Designing a nanobody against the histidine utilization repressor

The target is the histidine utilization repressor from Enterobacteriaceae: MYSSRSRSAPAPFYETVKQDICKKIADGVWQPHDRIPSEAELVAQYGFSRMTINRALRELTDEGWLVRLQGVGTFVAEPKRPVRAV

The starting nanobody, numbered sequentially along its chain, is: DVQLVESGGGLVQAGGSLRVSCAASGRTDSISIMGWFRQAPGKEREFVAAIWWRVGIAYYADSVKGRFTISRDSAKNTVYLQMNSLKPEDTAVYYCAAFSINRALLSGRTDVSDYWGQGTQVTVSS

In silico complex, binder last:
């Protein structure tokens, strides 16, 4: 049984990028506060369209995996604390 | 709700050194990263250096690597920029910046708030 294989249809390209970035973070390849490659660099690395890479990065930022600091770069966010709002 | 006050700017000869400081006040508990930007006459504001507040990891623009060092004093809520081997092209207004990364979980969004000081002039004469 292959852990990378799925029984459903292949994931859209942006979802593949999201999964790969999340795996790098989970595996510790990228740690909190690390600056990730720029959008242009990621386009070159993955070979996907700029729109695909942009969507993946925007969704990861919205989900709290990444943070963009204007003029500085895009960084791996600190892990969310499991604290419920009252 | 965060106020930033820069100090330590001035006139220095090329090859000299200068240290600028930025004291934060107000809701400083929310600050995640602090840093320095600069703007020379007729140019756009550019990144100089930044430091993650809790862990102390620093990043530098290529133009200042090896010459500038950013550091922080957590007890004083103050960030410093030590500028060595200064060149005339380092002449600029240096702005302190702080960024708060908010945990408010609004539909999966992370919000960033930025705060800026009024700037301190650094002039490097040839």
């Amino acid at each position: 049984m292959y852990s990378s294989r799925s029984r459903s249809a292949p994931a859209p390209f942006y979802e593949t990028v999201k999964q790969d970035i999340c795996k790098k973070i989970a595996d510790g390849v990228w740690q909190p506060h690390d600056r990730i490659p720029s959008e242009a660099e990621l386009v070159a690395q993955y070979g996907f369209s700029r729109m695909t890479i942009n969507r993946a990065l925007r969704e990861l930022t919205d989900e709290g995996w990444l943070v963009r600091l204007q003029g500085v770069g895009t960084f791996v966010a600190e892990p969310k604390r499991p604290v419920r709002a009252v | 709700d965060v106020q930033l006050v820069e100090s330590g700017g001035g006139l220095v000869q090329a090859g000299g050194s200068l240290r600028v400081s930025c004291a934060a006040s107000g809701r400083t508990d929310s600050i995640s990263i602090m840093g320095w930007f600069r703007q020379a006459p007729g140019k756009e504001r550019e990144f100089v250096a930044a430091i993650w507040w809790r862990v102390g990891i620093a990043y530098y623009a290529d133009s200042v690597k090896g010459r500038f060092t950013i550091s922080r004093d957590s007890a004083k809520n103050t960030v410093y920029l030590q500028m060595n081997s200064l060149k005339p092209e380092d002449t600029a207004v240096y702005y302190c910046a702080a960024f708060s990364i908010n945990r408010a979980l609004l539909s999966g969004r992370t919000d960033v708030s930025d705060y800026w000081g009024q700037g301190t002039q650094v002039t490097v004469s040839s």

Every structure and every change in binding described here comes from computation, not measurement.

1. How does a candidate with the swaps V55T, Y59I and T110W bind compared with the parent sequence, the best design so far? It is predicted to bind about as tightly, so the parent stays. In CDR3, T110 only grazes the target, whereas tryptophan packs against target G64, V67 and A77 and hydrogen bonds to the backbone of L66. In CDR2, I59 keeps target F75 but loses tyrosine's contact with R35 and its hydrogen bond to the H33 backbone. T55 loosens its contact with target H33, and binder F99 leaves target L69. Gains and losses may cancel.

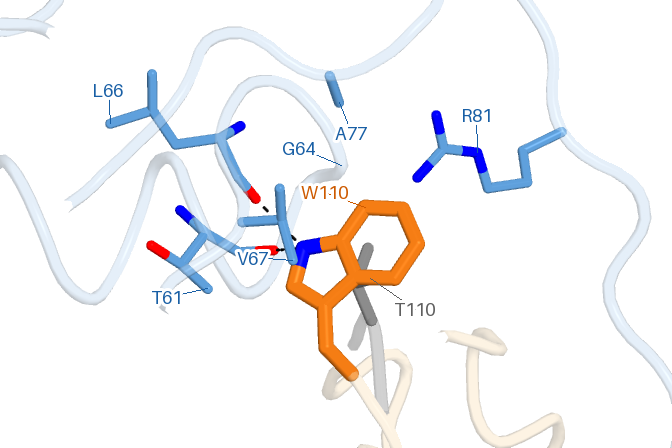
T110W near target T61, G64, L66, V67 and A77, with the old side chain gray, the new one orange and target residues blue. Only one of the repeated predictions is pictured each time, with dashes for its possible hydrogen bonds; the description keeps to bonds found in a majority of the models.

2. How do Y59W, G108R and V112D affect the favourability of binding? It is predicted to go down, and the candidate is dropped. No reliable pose emerges, so only the old contacts offer clues. Tryptophan lacks the hydroxyl of Y59, arginine adds bulk where G108 skims target D62, E63 and G64, and aspartate puts a charge where V112 meets the hydrophobic target L69. Any of these could be costly.

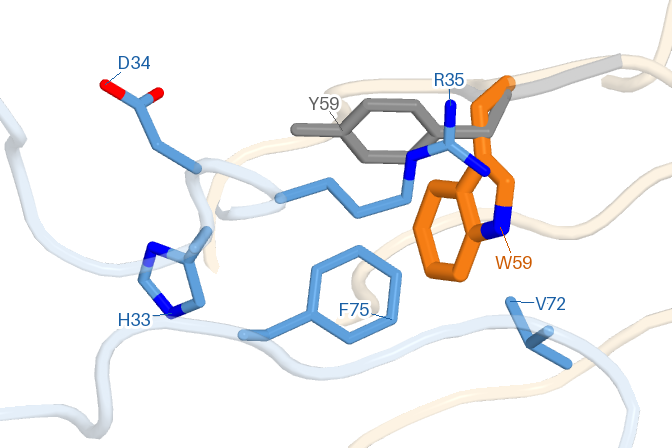
Y59W laid onto the earlier pose, with target H33, D34, R35, V72 and F75.

3. How does binding shift, if at all, with F99Y? It shows no real shift in the prediction, and the parent is kept. This CDR3 ring still packs against target L69 and now reaches V72 too. The site appears to accept a hydroxyl on the ring without rewarding it.

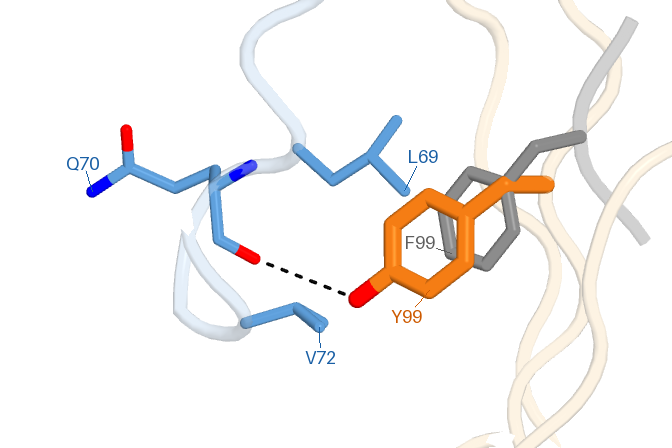
F99Y beside target L69, Q70 and V72.

4. What affinity change is expected from V55T, L105I and T110S? None to speak of, so the parent stands. In CDR3, I105 finds target V83, where leucine had no lasting partner, and binder R103 gains a hydrogen bond to the target G64 backbone. Meanwhile S110 loses threonine's faint contacts, and T55 again eases away from target H33. These small changes bring no net benefit.

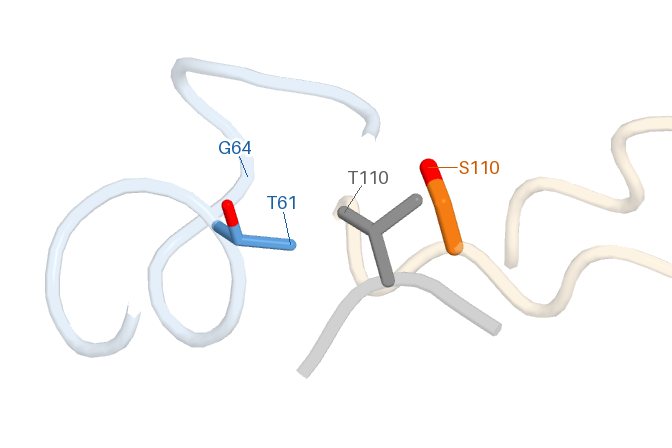
T110S with target T61 and G64.

5. Does binding rise after I33E and I101V? No, it is predicted to fall, and both swaps are discarded. The candidate cannot be placed with confidence. In the parent, I33 of CDR1 rests on target L69 and I101 of CDR3 on target V67. A charge beside leucine and a shorter reach toward valine could each weaken this hydrophobic patch.

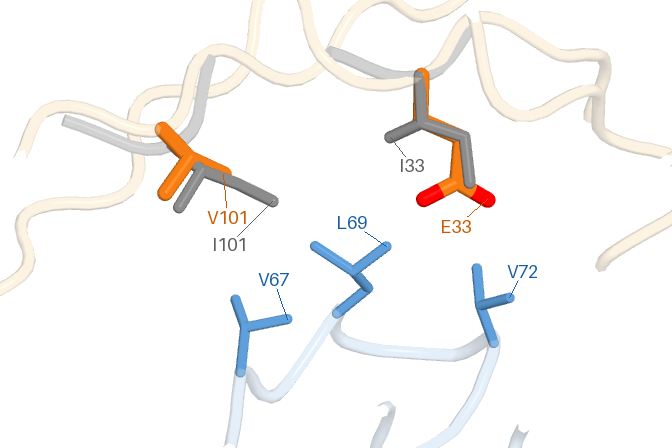
I33E and I101V laid onto the earlier pose, near target V67, L69 and V72.

6. How do Y59S, L105M and G108D alter the interaction? The modelled interaction is diminished, with no dependable pose, and the parent remains. Serine is too short to replace the Y59 ring against target R35 and F75, and D108 could bring negative charge near target D62 and E63. L105 has no stable contact to lose, which makes its swap a less obvious suspect.

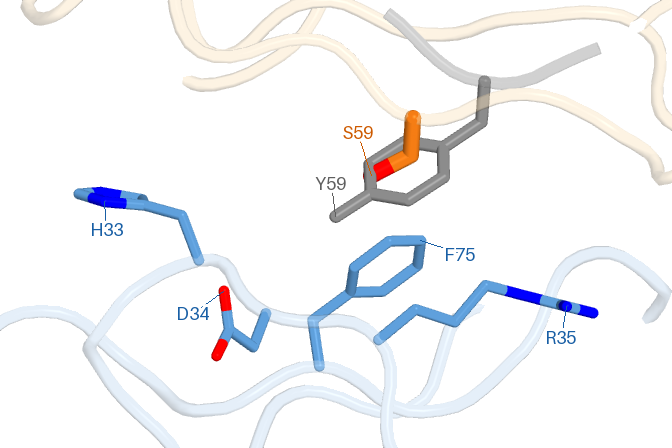
Y59S with target H33, D34, R35 and F75.

7. How tightly does the L105A candidate bind beside the parent? It is predicted to bind just about as the parent does, and is not adopted. Leucine has no persistent partner here, and alanine merely brushes target K80. A large side chain seems unnecessary at this point in CDR3.

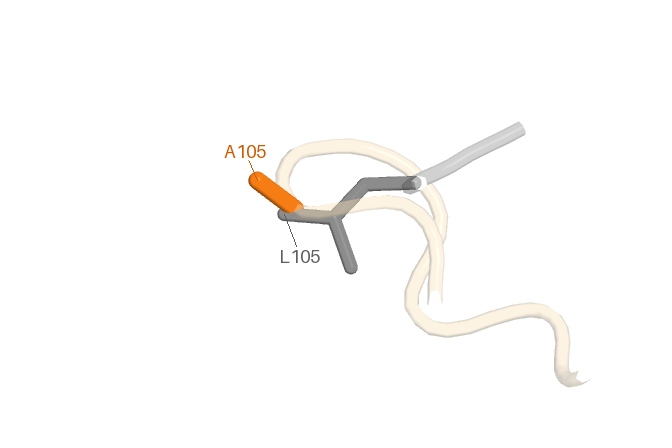
L105A, with the old binder laid onto the new pose and no target residue close enough to draw.

8. What do L105V, T110H and V112E do to the favourability of binding? Computed favourability goes down, so the parent is retained. The pose is too uncertain to read. As in candidate 2, an acid replaces V112 against target L69, a plausible mismatch, though histidine at 110 or valine at 105 may contribute.

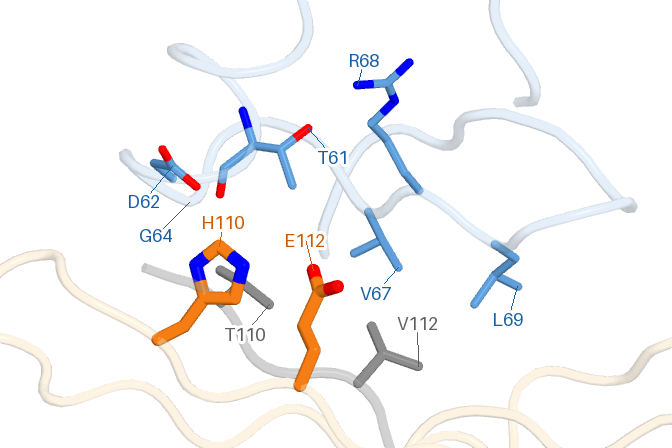
T110H and V112E among target T61, D62, G64, V67, R68 and L69.

9. Which way, if any, does binding shift with I33P and F99V? It shifts downward in the prediction, and the candidate is set aside without a trustworthy pose. Both original residues pack against target L69. Proline constrains the CDR1 backbone and valine removes an aromatic ring, so either might disturb the cluster around that leucine.

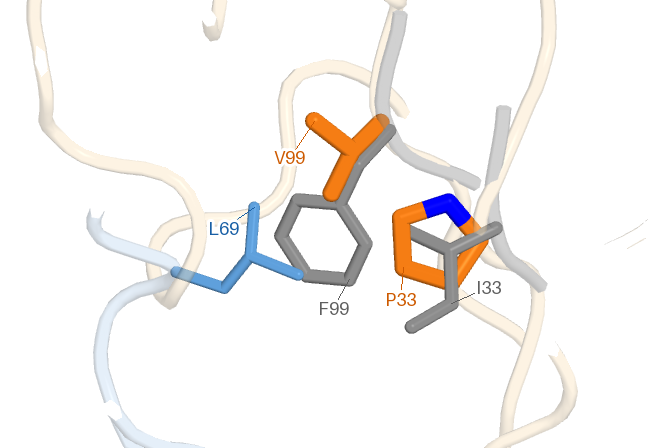
I33P and F99V laid onto the earlier pose, beside target L69.

10. What is the expected affinity change with I57K, L105A and T110I? A large increase is predicted, and this candidate becomes the parent sequence. In CDR2, I57 only skims target H33, but lysine forms a salt bridge with D34. I110 packs against target G64 and V67, a surface that seems to suit its nonpolar side chain, and binder R103 gains a hydrogen bond to the G64 backbone. A105 just brushes target V83. Since L105A alone changes little, the other swaps are the likelier causes, but their shares are unknown.

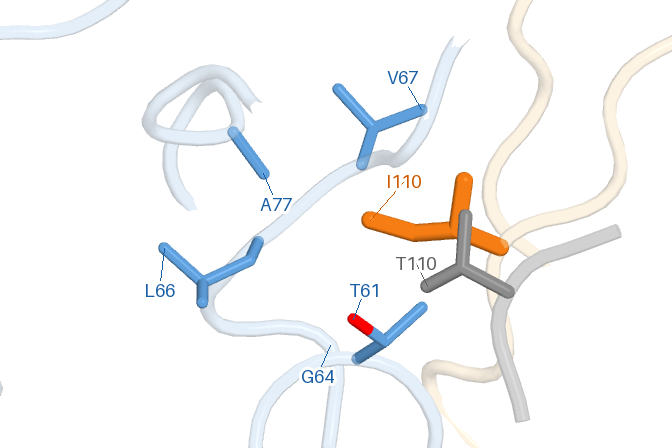
T110I with target T61, G64, L66, V67 and A77.

11. Does binding rise after R54S, V55N and K57N? No, predicted binding stays about flat, and the parent holds. N57 gives up the salt bridge with target D34, and N55 has only a faint contact with H33. However, S54 hydrogen bonds to target H33, while R54 has no steady partner in this parent. The new bond may compensate, or the salt bridge may matter less than it appears to.

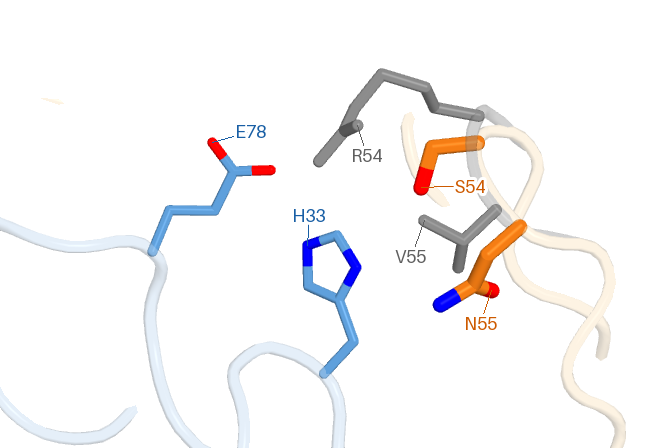
R54S and V55N near target H33 and E78.

12. How is the interaction altered by W52M and I101F? It is predicted to be greatly diminished, and neither swap is kept. In CDR2, M52 still packs against target H33 and F75, but it lacks tryptophan's ring NH and loses the hydrogen bond to the H33 backbone. F101 keeps target V67 and adds L69. The lost bond and flat ring are plausible causes, though the bulkier F101 could also fit poorly.

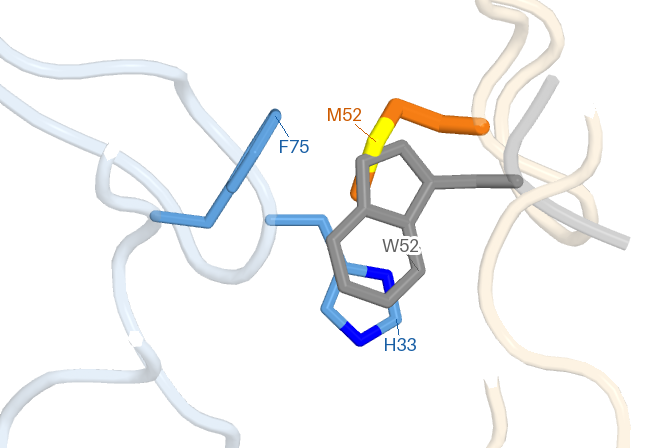
W52M beside target H33 and F75.

13. How does the candidate with V55S and D114Q bind relative to the parent? It is predicted to bind more tightly and becomes the new parent. S55 keeps valine's packing against target H33 and adds a hydrogen bond to it. Nearby, binder K57 now packs against that histidine and hydrogen bonds to the target P32 backbone. In CDR3, Q114 removes a negative charge and lightly contacts target Q70. The richer network around target H33 is an appealing explanation, but neither swap is tested alone.

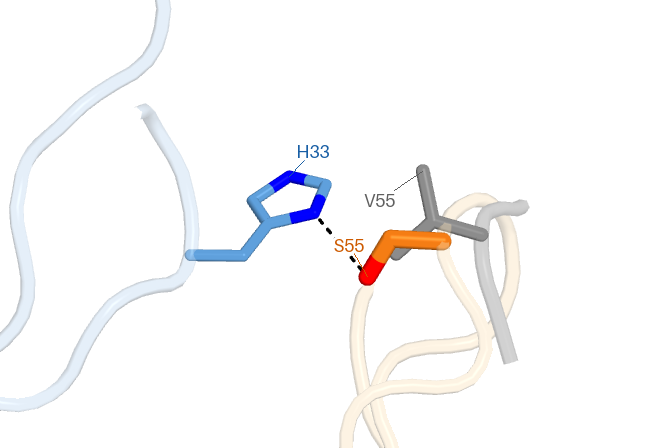
V55S beside target H33.

14. How is the favourability of binding affected by F99P and V112T? It drops sharply in the prediction, so the parent stays. P99 trades target L69 and V72 for V67 and R68, and the more polar T112 loses L69. The pose shifts, costing binder F37 its contact with target G71, R54 its salt bridge with target E78, and K57 its bond to target P32. Such distant losses suggest that packing around target L69 helps orient the whole nanobody.

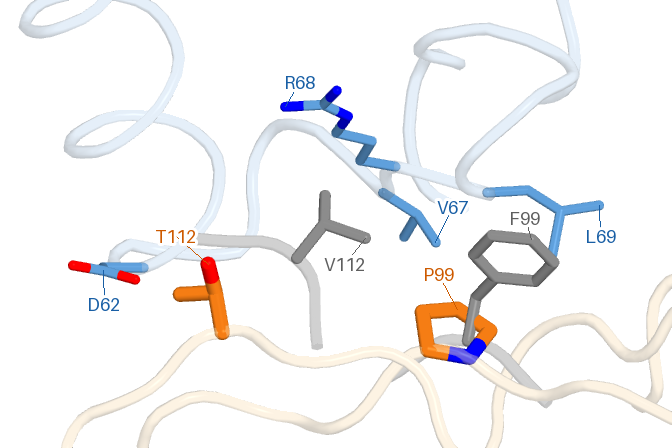
F99P and V112T, with the old binder laid onto the new pose, near target D62, V67, R68 and L69.

15. Does binding shift with Y59Q and F99T? It shifts far downward in the prediction, no convincing pose is found, and the candidate is dropped. In the parent, Y59 hydrogen bonds to the backbone of target H33 and R35 and packs against R35 and F75, while F99 covers target L69 and V72. Removing both rings probably weakens separate parts of the interface at once.

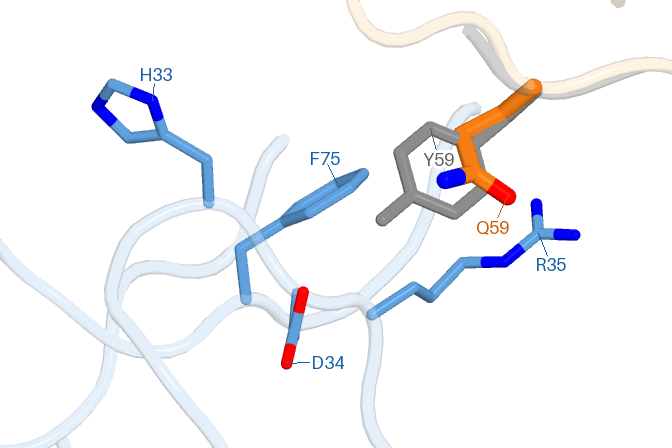
Y59Q laid onto the earlier pose, with target H33, D34, R35 and F75.

16. What affinity change is expected for R54P with R103S? A decrease, so both arginines stay. P54 packs against target H33 but cannot form the salt bridge with E78. S103 loses arginine's hydrogen bonds to the backbone of target G64 and E78, along with its packing on K80. Because position 54 accepts serine in candidate 11, the loss of R103 or the rigidity of proline may be the larger problem.

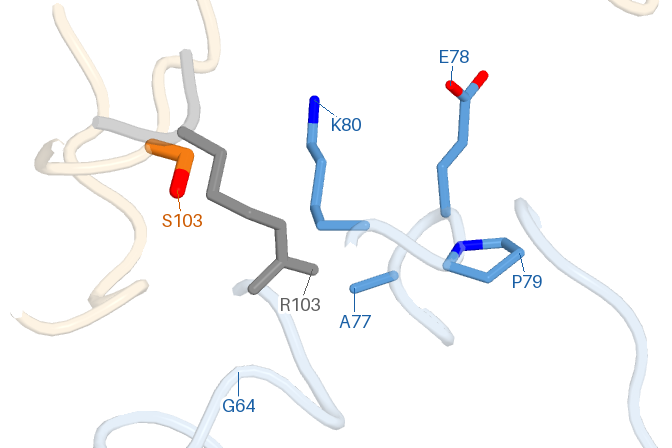
R103S with target G64, A77, E78, P79 and K80.

17. Does binding rise after I33V? Yes, it is predicted to rise, and this candidate becomes the parent. Valine packs against target L69 just as isoleucine does, so the contacts do not explain the gain. The smaller hydrophobic side chain may simply fit more comfortably.

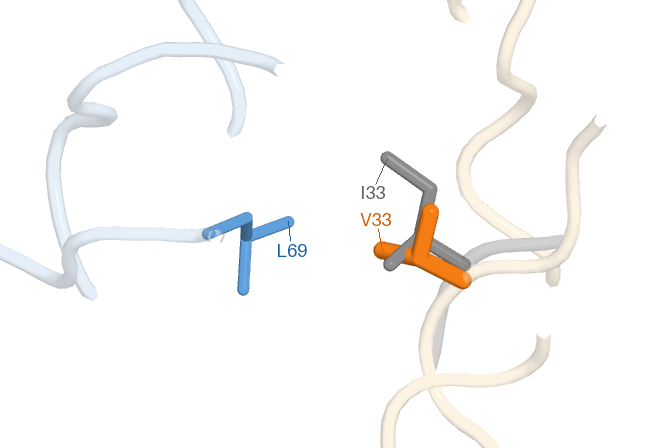
I33V beside target L69.

18. How do K57R, Y59F and V112H alter the interaction? The modelled interaction is greatly diminished, and the parent is kept. R57 retains the salt bridge with target D34 but loses P32 and H33. F59 still packs against target R35 and F75, yet without a hydroxyl it loses the backbone hydrogen bonds. H112 keeps target L69 and bonds to the R68 backbone, binder R109 gains a salt bridge with target D62, and binder K65 no longer sits near the like-charged target R35. These gains apparently fail to repay the losses in CDR2, though histidine may carry its own cost.

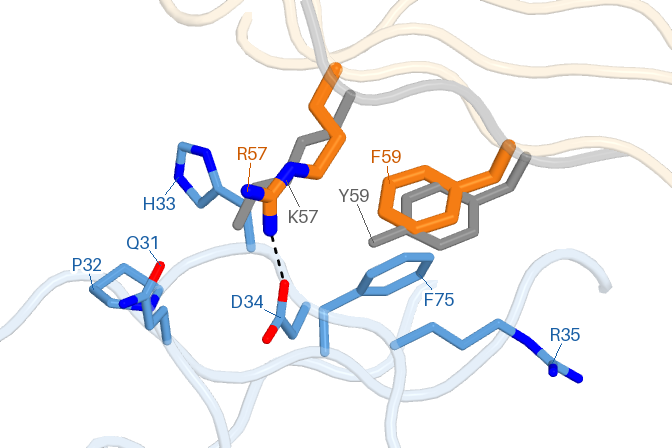
Y59F and K57R with target Q31, P32, H33, D34, R35 and F75.

The best design is candidate 17, which carries I33V, V55S, I57K, L105A, T110I and D114Q. It has a confidently modelled interface and is predicted to bind far better than the starting nanobody.

Its sequence is: DVQLVESGGGLVQAGGSLRVSCAASGRTDSISVMGWFRQAPGKEREFVAAIWWRSGKAYYADSVKGRFTISRDSAKNTVYLQMNSLKPEDTAVYYCAAFSINRAALSGRIDVSQYWGQGTQVTVSS

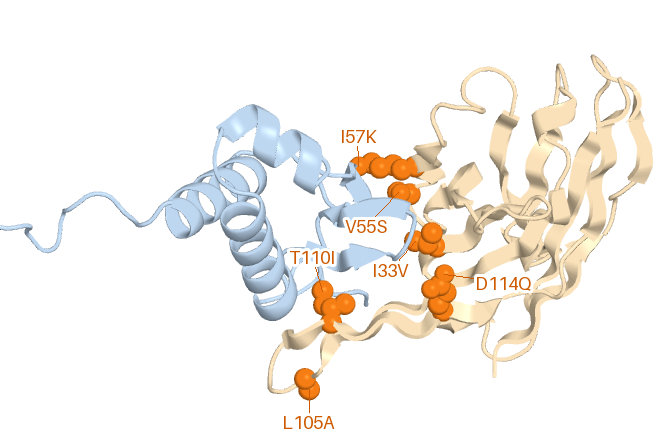
The whole final complex, with the target pale blue, the binder pale orange and the side chains that differ from the start as orange spheres.

What does this target want from a binder? The predictions favor hydrophobic cover over target V67, L69 and V72. Binder V33, F99, I101 and V112 surround target L69, while framework F37 and F47 rest on target G71 and V72. Position 33 does best with valine, and position 99 appears to need an aromatic ring, with tyrosine tolerated. Isoleucine at 110 extends the cover to target G64 and V67.

Around target P32 to R35 and F75, the predictions favor side chains that both pack and hydrogen bond: W52, S55, K57 and Y59, with the lysine also pairing with target D34. Binder R103 adds bonds to the backbone of target G64 and E78. The side chains at 54 and 105 seem less essential.

The predictions disfavor candidates that put charged or polar residues at 33 or 112, charges at 108, or proline at 33, 54 or 99. They also disfavor giving up the hydrogen bonds of W52 or Y59 without a compensating gain. These warnings come from combined swaps, so the blame on any one position remains an inference.